# Designing a minibinder against SlyA

SlyA is a transcriptional regulator, here from Bacillota, and the sequence used may represent only one domain of it. The site addressed by the 94-residue minibinder was mostly helical, combining a partly hydrophobic patch and its adjoining loops with stretches rich in charged and polar side chains.

Target sequence: MDNMDSMPDQKFIFGGVQVVANQMDTLLERELKEYNLTTKQWLLTIVVQNIFDHDPTLKEVAKSMGSSHQNVKQVALKLEQKGFVVMEKDPHDARITRIKLTDAVDSFGTESQQKSEIFTEKLFDGISDEELAMTRTVIEKLLANLEKMDQESK

Starting binder: MSDEELDKAVEELVKQYEEVEEKTKKGELTVETVKALNKKKKAVKEAAEKAKDPKKAVKRIRRVARERARRLSPIGKLLLFLMILDIIGAALRR

The two are predicted to dock like this:
């Protein structure tokens, strides 16, 4: 009750983050259109390429992306249809599906990364290092609160 | 610029990310801890930009970061590698 003075900012941030994320996805997808990728598809290739020293499972990728197993499966199926990934059953446990990148991902690697860097420079134009550090600090705290809420709801 | 200096800079960046995760879990995260992370990122970027062979430097940064990041949370690994991609881009532009 006594913290009602901060409620307008909390509501703004709650809604604003969602609007920013949607607009970022829309505009970044325009940049990625020539590579036949959505933002989520592009992010999945980044995760598989960089984070794991092995062919990761759908479960491992979902945890890294902060996304559900079902959502990651759908993204991976689209990438498989486009020839960018192969999904294979684990040879020791057929209940487990692993994701492997194909050589086709080499066609967009450096160029798409450069486009995302330019996009990011424009997006953050006029935002100071101090503002960025404060924003990052808040996002880290929000992610921790969400993790705690997730654990409590199980 | 030596491979050892690049490795050390990457290791310090990952260690700082681990500190961010630890302090966040304890409710102790501050902007100063996050600013320290940005400083470590700049050190890796400067070391990578001075590398004689940018492609070798990129492979080394990925390998060392991946090895040292094994104790980070899955989301923490993603956030670290988003920063690593920025460093890689800077190294390849040179």
């Amino acid at each position: 009750m006594d913290n009602m003075d901060s409620m307008p900012d909390q509501k703004f941030i709650f809604g604003g983050v969602q609007v920013v994320a949607n607009q970022m996805d829309t505009l970044l997808e325009r940049e990625l259109k020539e590579y036949n990728l959505t933002t989520k598809q592009w992010l999945l290739t980044i995760v598989v390429q960089n984070i794991f020293d092995h062919d990761p499972t759908l479960k491992e990728v979902a945890k890294s992306m902060g996304s559900s197993h079902q959502n990651v499966k759908q993204v991976a199926l689209k990438l498989e249809q486009k020839g960018f990934v192969v999904m294979e059953k684990d040879p020791h446990d057929a209940r487990i599906t692993r994701i492997k990148l194909t050589d086709a991902v080499d066609s967009f690697g450096t160029e798409s990364q450069q486009k995302s860097e330019i996009f990011t420079e424009k997006l953050f134009d006029g935002i100071s290092d101090e503002e960025l550090a404060m924003t990052r600090t808040v996002i880290e705290k929000l992610l921790a609160n969400l993790e705690k809420m997730d654990q409590e709801s199980k | 610029m030596s491979d050892e200096e690049l490795d050390k800079a990457v290791e310090e960046l990952v260690k700082q990310y681990e500190e961010v995760e630890e302090k966040t879990k304890k409710g102790e995260l501050t902007v100063e801890t996050v600013k320290a992370l940005n400083k470590k990122k700049k050190a890796v970027k400067e070391a990578a930009e001075k590398a004689k062979d940018p492609k070798k430097a990129v492979k080394r940064i990925r390998r060392v970061a991946r090895e040292r990041a094994r104790r980070l949370s899955p989301i923490g690994k993603l956030l670290l590698f988003l920063m690593i991609l920025d460093i890689i881009g800077a190294a390849l532009r040179r």

All structures and outcomes described here were computed, and none was confirmed by experiment. Each variant was made from the baseline, meaning the best design up to that point, and compared with it.

## The loop between binder helices 1 and 2

Isoleucine in place of Thr30 made the modelled interaction much weaker. Threonine had only grazed the target's Thr137, whereas isoleucine rested against it. The binder's Thr24 also gained contacts, but its Leu29, Val31 and Val34 lost theirs with target Glu140, Ala133 and Thr137, respectively. The larger side chain may have displaced its neighbours.

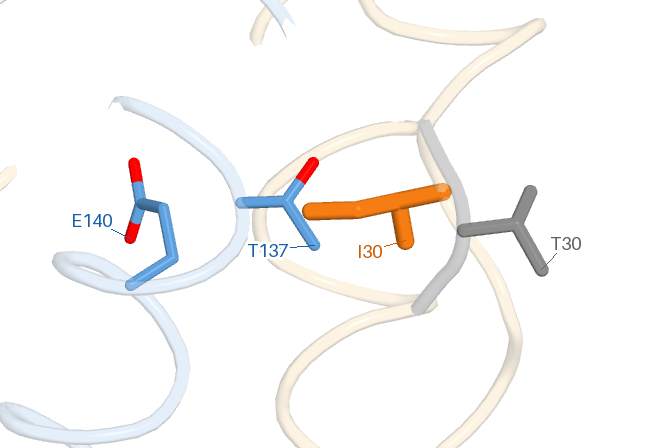
Isoleucine (orange) in place of the binder's Thr30 (gray), with target Thr137 and Glu140 in blue. Here and below, any dashes link polar atoms that lie close in one sampled model; only those that persist from model to model count as bonds in the text.

With arginine in place of Leu29, the modelled interaction weakened. Leucine had lain across target Thr137, Glu140 and Lys141, while arginine found no lasting partner, and nearby binder valines lost contacts too. Even charged side chains offer nonpolar carbon along their stems, which probably suited leucine.

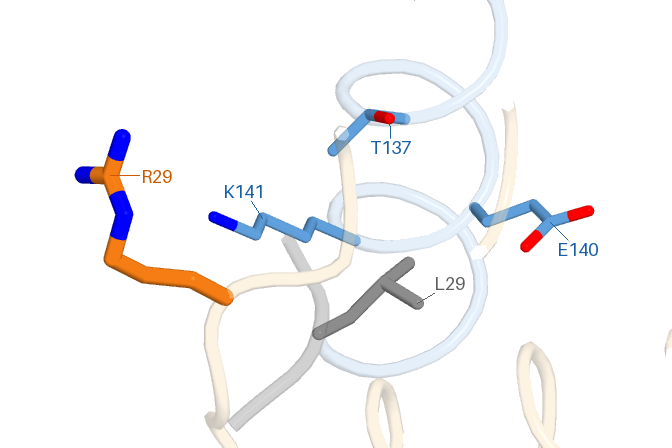
Arginine in place of the binder's Leu29, with target Thr137, Glu140 and Lys141.

## Around the target's Asn50 and Ile51

The next variant combined lysine in place of Arg62, tyrosine in place of Arg66 and isoleucine in place of Leu85, and its modelled interaction was weaker. On binder helix 3, Lys62 kept a hydrogen bond to target Asn50, but Tyr66 lost arginine's bond to that residue's backbone and its contact with target Ile51. On helix 4, Ile85 still touched target Ile46 but lacked the backbone hydrogen bond to Gln113. Any of these losses could have contributed.

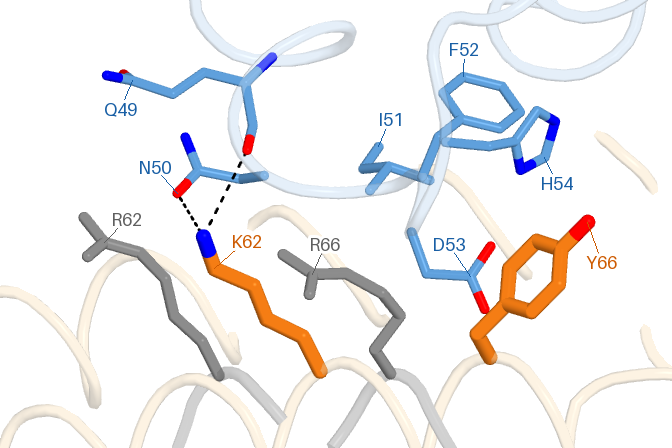
Tyrosine and lysine in place of the binder's Arg66 and Arg62, with the target segment from Gln49 to His54.

Arginine in place of Val20, asparagine in place of Thr30 and valine in place of Leu78 together weakened the modelled interaction greatly. In the baseline, Val20 on helix 1 had met target Glu140, and Leu78 on helix 4 had met target Ile51 and Ser64. The variant could not be placed reliably on SlyA, so its contacts offered no explanation.

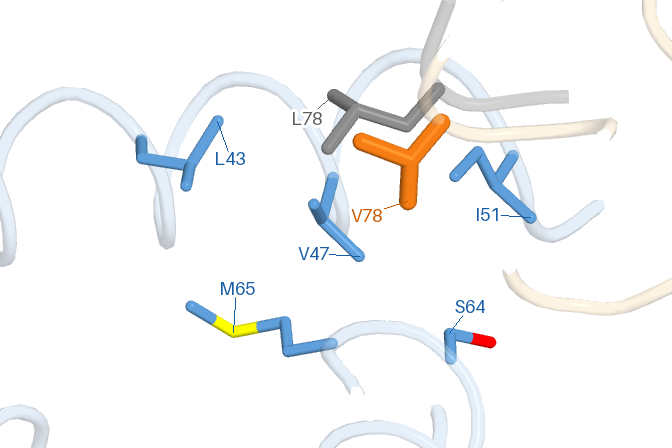
Valine in place of the binder's Leu78, with target Leu43, Val47, Ile51, Ser64 and Met65.

## Along binder helix 4

Asparagine in place of Asp86 left the modelled interaction essentially unchanged. Aspartate had sat close to the target's Glu117, another negative charge, and the neutral amide merely brushed it. Removing this apparent repulsion brought no clear benefit, so the starting design remained the baseline.

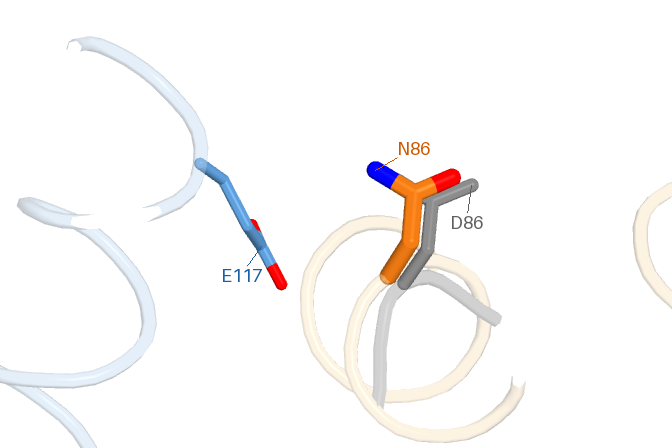
Asparagine in place of the binder's Asp86, beside target Glu117.

Leucine in place of Arg66, isoleucine in place of Phe81 and serine in place of Gly89 gave a far weaker modelled interaction. Leu66 retained target Ile51 but lost Phe52, Asp53 and the backbone hydrogen bond to Asn50, which a leucine side chain cannot make. The binder's Ile81 kept phenylalanine's partners, target Asn50 and Ile51, and its Ser89 made only glancing contacts. Losing arginine was a plausible cause, though this change was not tested alone.

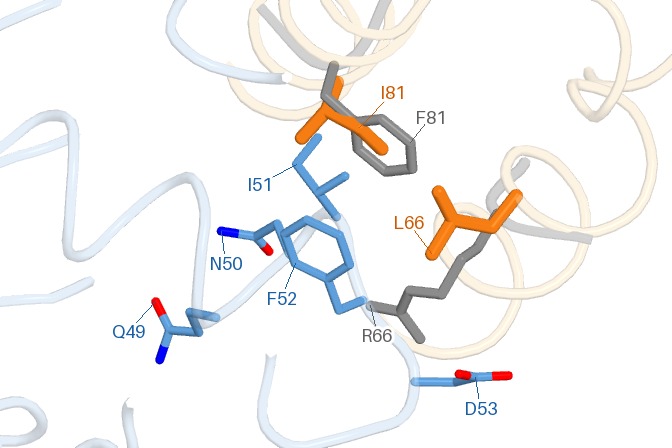
Leucine and isoleucine in place of the binder's Arg66 and Phe81, with target Gln49 through Asp53.

Glutamate in place of Met83 made little difference to the modelled interaction. Methionine had leaned on target Arg136, while glutamate scarcely reached it. Although the charges were complementary, no salt bridge formed, and the change was not kept.

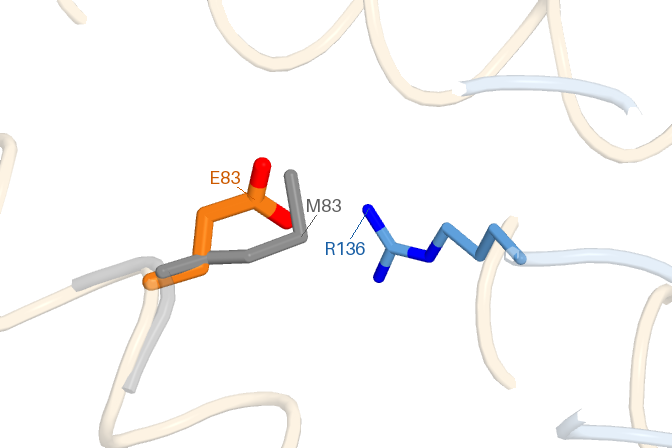
Glutamate in place of the binder's Met83, near target Arg136.

When alanine in place of Tyr17 and phenylalanine in place of Thr24 accompanied lysine in place of Arg93, the modelled interaction became much weaker. The two original helix 1 residues had touched the target only lightly, whereas Arg93 on helix 4 had formed a salt bridge with target Glu117. No dependable arrangement of the complex emerged, leaving the cause unresolved.

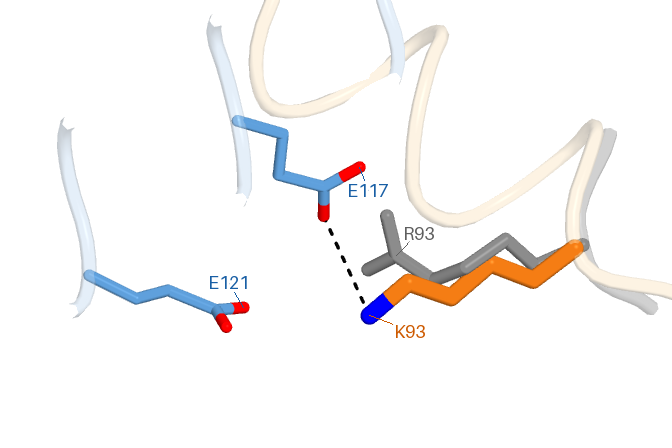
Lysine in place of the binder's Arg93, with target Glu117 and Glu121.

## Binder helix 2 and the target's last helix

A variant with asparagine in place of Leu29, tyrosine in place of Val34 and aspartate in place of Pro74 had a weaker modelled interaction. Tyr34 on helix 2 gained a hydrogen bond to target Glu140, and Asp74 on helix 4 gained a salt bridge to target Lys63 while losing Ser64. However, Asn29 held none of leucine's contacts, and the binder's Val31, Leu37 and Ile75 also lost packing. The new polar bonds apparently did not make up for these losses.

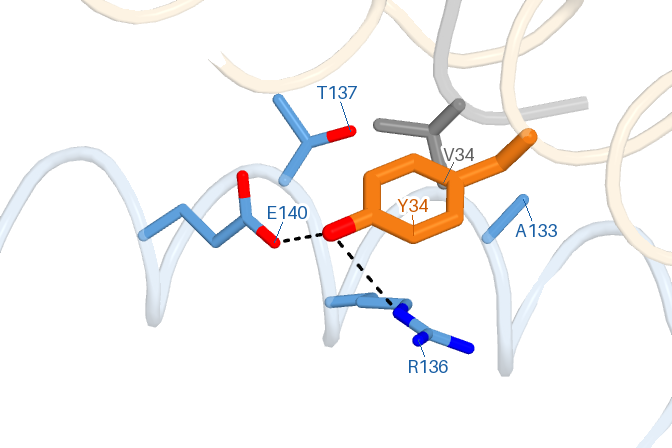
Tyrosine in place of the binder's Val34, with target Ala133, Arg136, Thr137 and Glu140.

## The margins of binder helices 4 and 1

Leucine in place of Ala91 made the modelled interaction much stronger, and this variant became the baseline. Neither side chain at this helix 4 position made a persistent target contact. Elsewhere, the binder's Leu78 gained target Val47, while its Val34 and Leu37 lost target Ala133 and Arg136, respectively. These shifts did not explain so large an effect. Leucine may have improved packing within the binder itself.

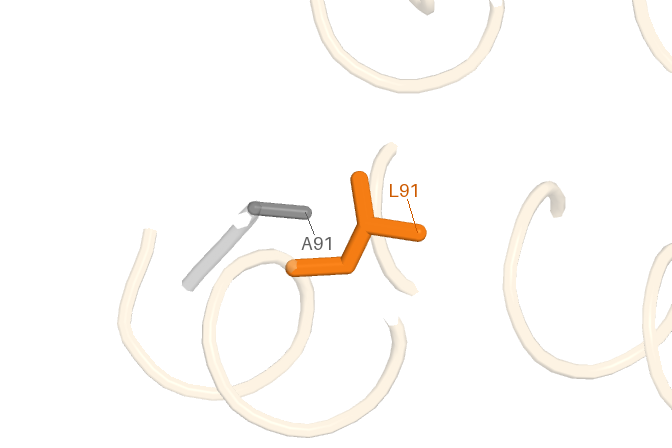
Leucine in place of the binder's Ala91, with no target residue near enough to show.

With arginine in place of Lys25, the modelled interaction stayed about the same. Neither residue at this helix 1 position engaged the target steadily. The binder's Leu37 regained target Arg136, but the change was not carried forward.

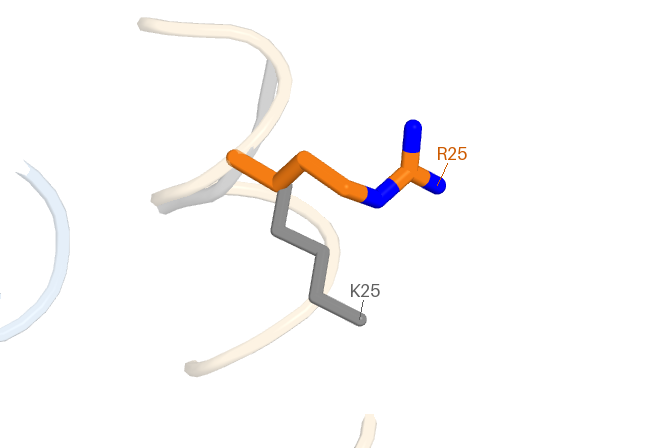
Arginine in place of the binder's Lys25, with no target residue within drawing range.

Glutamine in place of Tyr17, alanine in place of Thr24 and glutamate in place of the binder's own Asp53 strengthened the modelled interaction, and all three entered the baseline. Tyr17 had by then formed a hydrogen bond to target Glu140. Glutamine, whose amide can both donate and accept, bonded to target Arg136 as well as Glu140. Ala24 only skimmed the target, Glu53 lay in a binder loop without a steady partner, and binder Leu37 again met target Arg136. The glutamine bridge offered a reasonable explanation, but its contribution was not isolated.

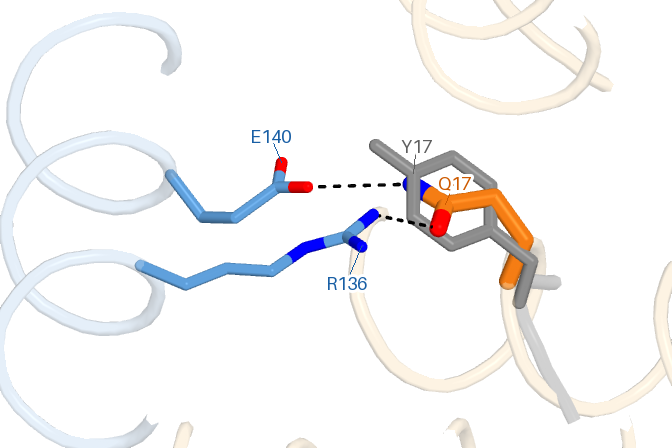
Glutamine in place of the binder's Tyr17, with target Arg136 and Glu140.

## The face and flanks of binder helix 4

Arginine in place of Lys25, valine in place of Leu85 and serine in place of Arg93 left the modelled interaction much as it was. Arg25 now formed a salt bridge with target Glu147, while Ser93 gave up the one with target Glu117. Val85 kept target Ile46 but lost Trp42 and Gln113. Gains and losses may have cancelled, or each may have mattered little. The baseline stood.

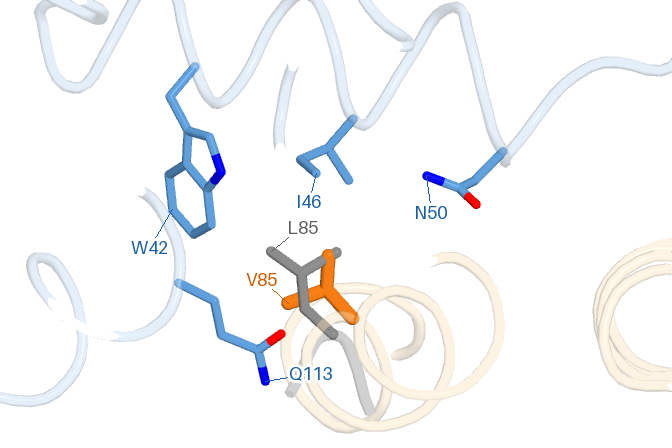
Valine in place of the binder's Leu85, with target Trp42, Ile46, Asn50 and Gln113.

Combining glutamate in place of Arg66, alanine in place of Ile75 and leucine in place of Lys77 sharply weakened the modelled interaction. Arg66 had hydrogen-bonded to the backbone of target Gln49, Asn50 and Phe52. Glutamate, unable to donate to backbone carbonyls, made only faint contact, and the binder's Arg62 lost its hold on target Gln49 and Asn50 as well. On helix 4, Ala75 lost target Gly66 and Leu77 lost target Ile51. Disruption of the hydrogen bonds probably contributed, though the three effects could not be separated.

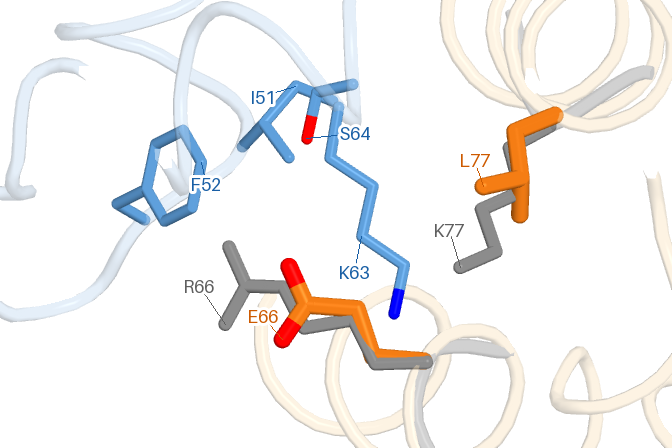
Glutamate and leucine in place of the binder's Arg66 and Lys77, with the old binder overlaid on the new pose near target Ile51, Phe52, Lys63 and Ser64.

Tried alone, valine in place of Leu85 had no appreciable effect on the modelled interaction and was not kept. The shorter side chain again held target Ile46 while releasing Trp42 and Gln113, suggesting that those two contacts were dispensable.

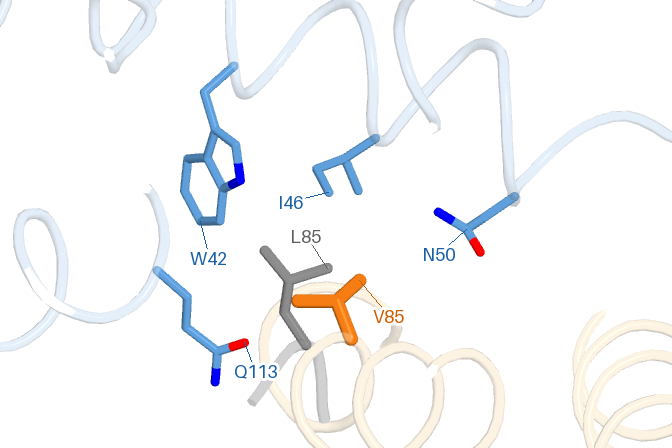
Valine in place of the binder's Leu85, shown near target Trp42, Ile46, Asn50 and Gln113.

## The rim near the target's Ala144

Arginine in place of Lys25, made alone on this baseline, also left the modelled interaction about level. Lysine had grazed target Ala144, whereas arginine formed a salt bridge with Glu147. Charge pairs at an interface edge compete with water, which may explain why this one added little. Lysine was retained.

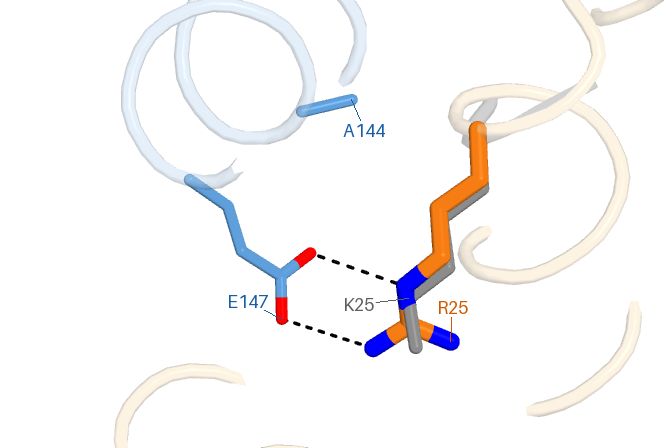
Arginine in place of the binder's Lys25, with target Ala144 and Glu147.

## The whole interface

The best design carried leucine in place of Ala91, glutamine in place of Tyr17, alanine in place of Thr24 and glutamate in place of Asp53. Its modelled interaction was much stronger than the starting design's, and its interface was predicted with confidence.

Final binder: MSDEELDKAVEELVKQQEEVEEKAKKGELTVETVKALNKKKKAVKEAAEKAKEPKKAVKRIRRVARERARRLSPIGKLLLFLMILDIIGALLRR

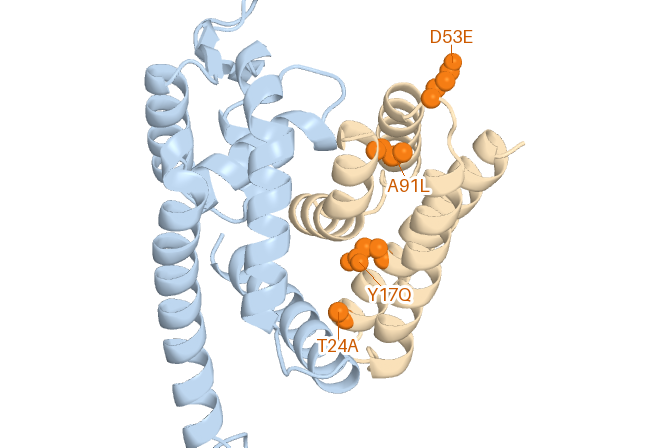
The final complex, with the target in pale blue, the binder in pale orange and the side chains that differ from the start as orange spheres.

The predictions favored a binder that engaged two main surfaces of SlyA. Around target Asn50 and Ile51, they favored hydrogen-bond donors at binder positions 62 and 66, beside packing from the binder's Ile75, Lys77, Leu78 and Phe81. Every variant lacking Arg66 had a weaker modelled interaction, although each carried other changes. Binder position 85 accepted either leucine or valine against target Ile46.

Along the target's last helix, the predictions favored nonpolar side chains at binder positions 20, 29, 31 and 34, with threonine at 30. Glutamine at 17, bridging target Arg136 and Glu140, was favored as part of a group. Away from direct contact, leucine at binder position 91 gave the clearest predicted gain.

The changes to avoid, on this evidence, were a polar or charged residue at binder position 29, isoleucine at 30 and probably any loss of Arg66. Adjusting charges opposite target Glu117, Arg136 or Glu147 brought no clear predicted benefit.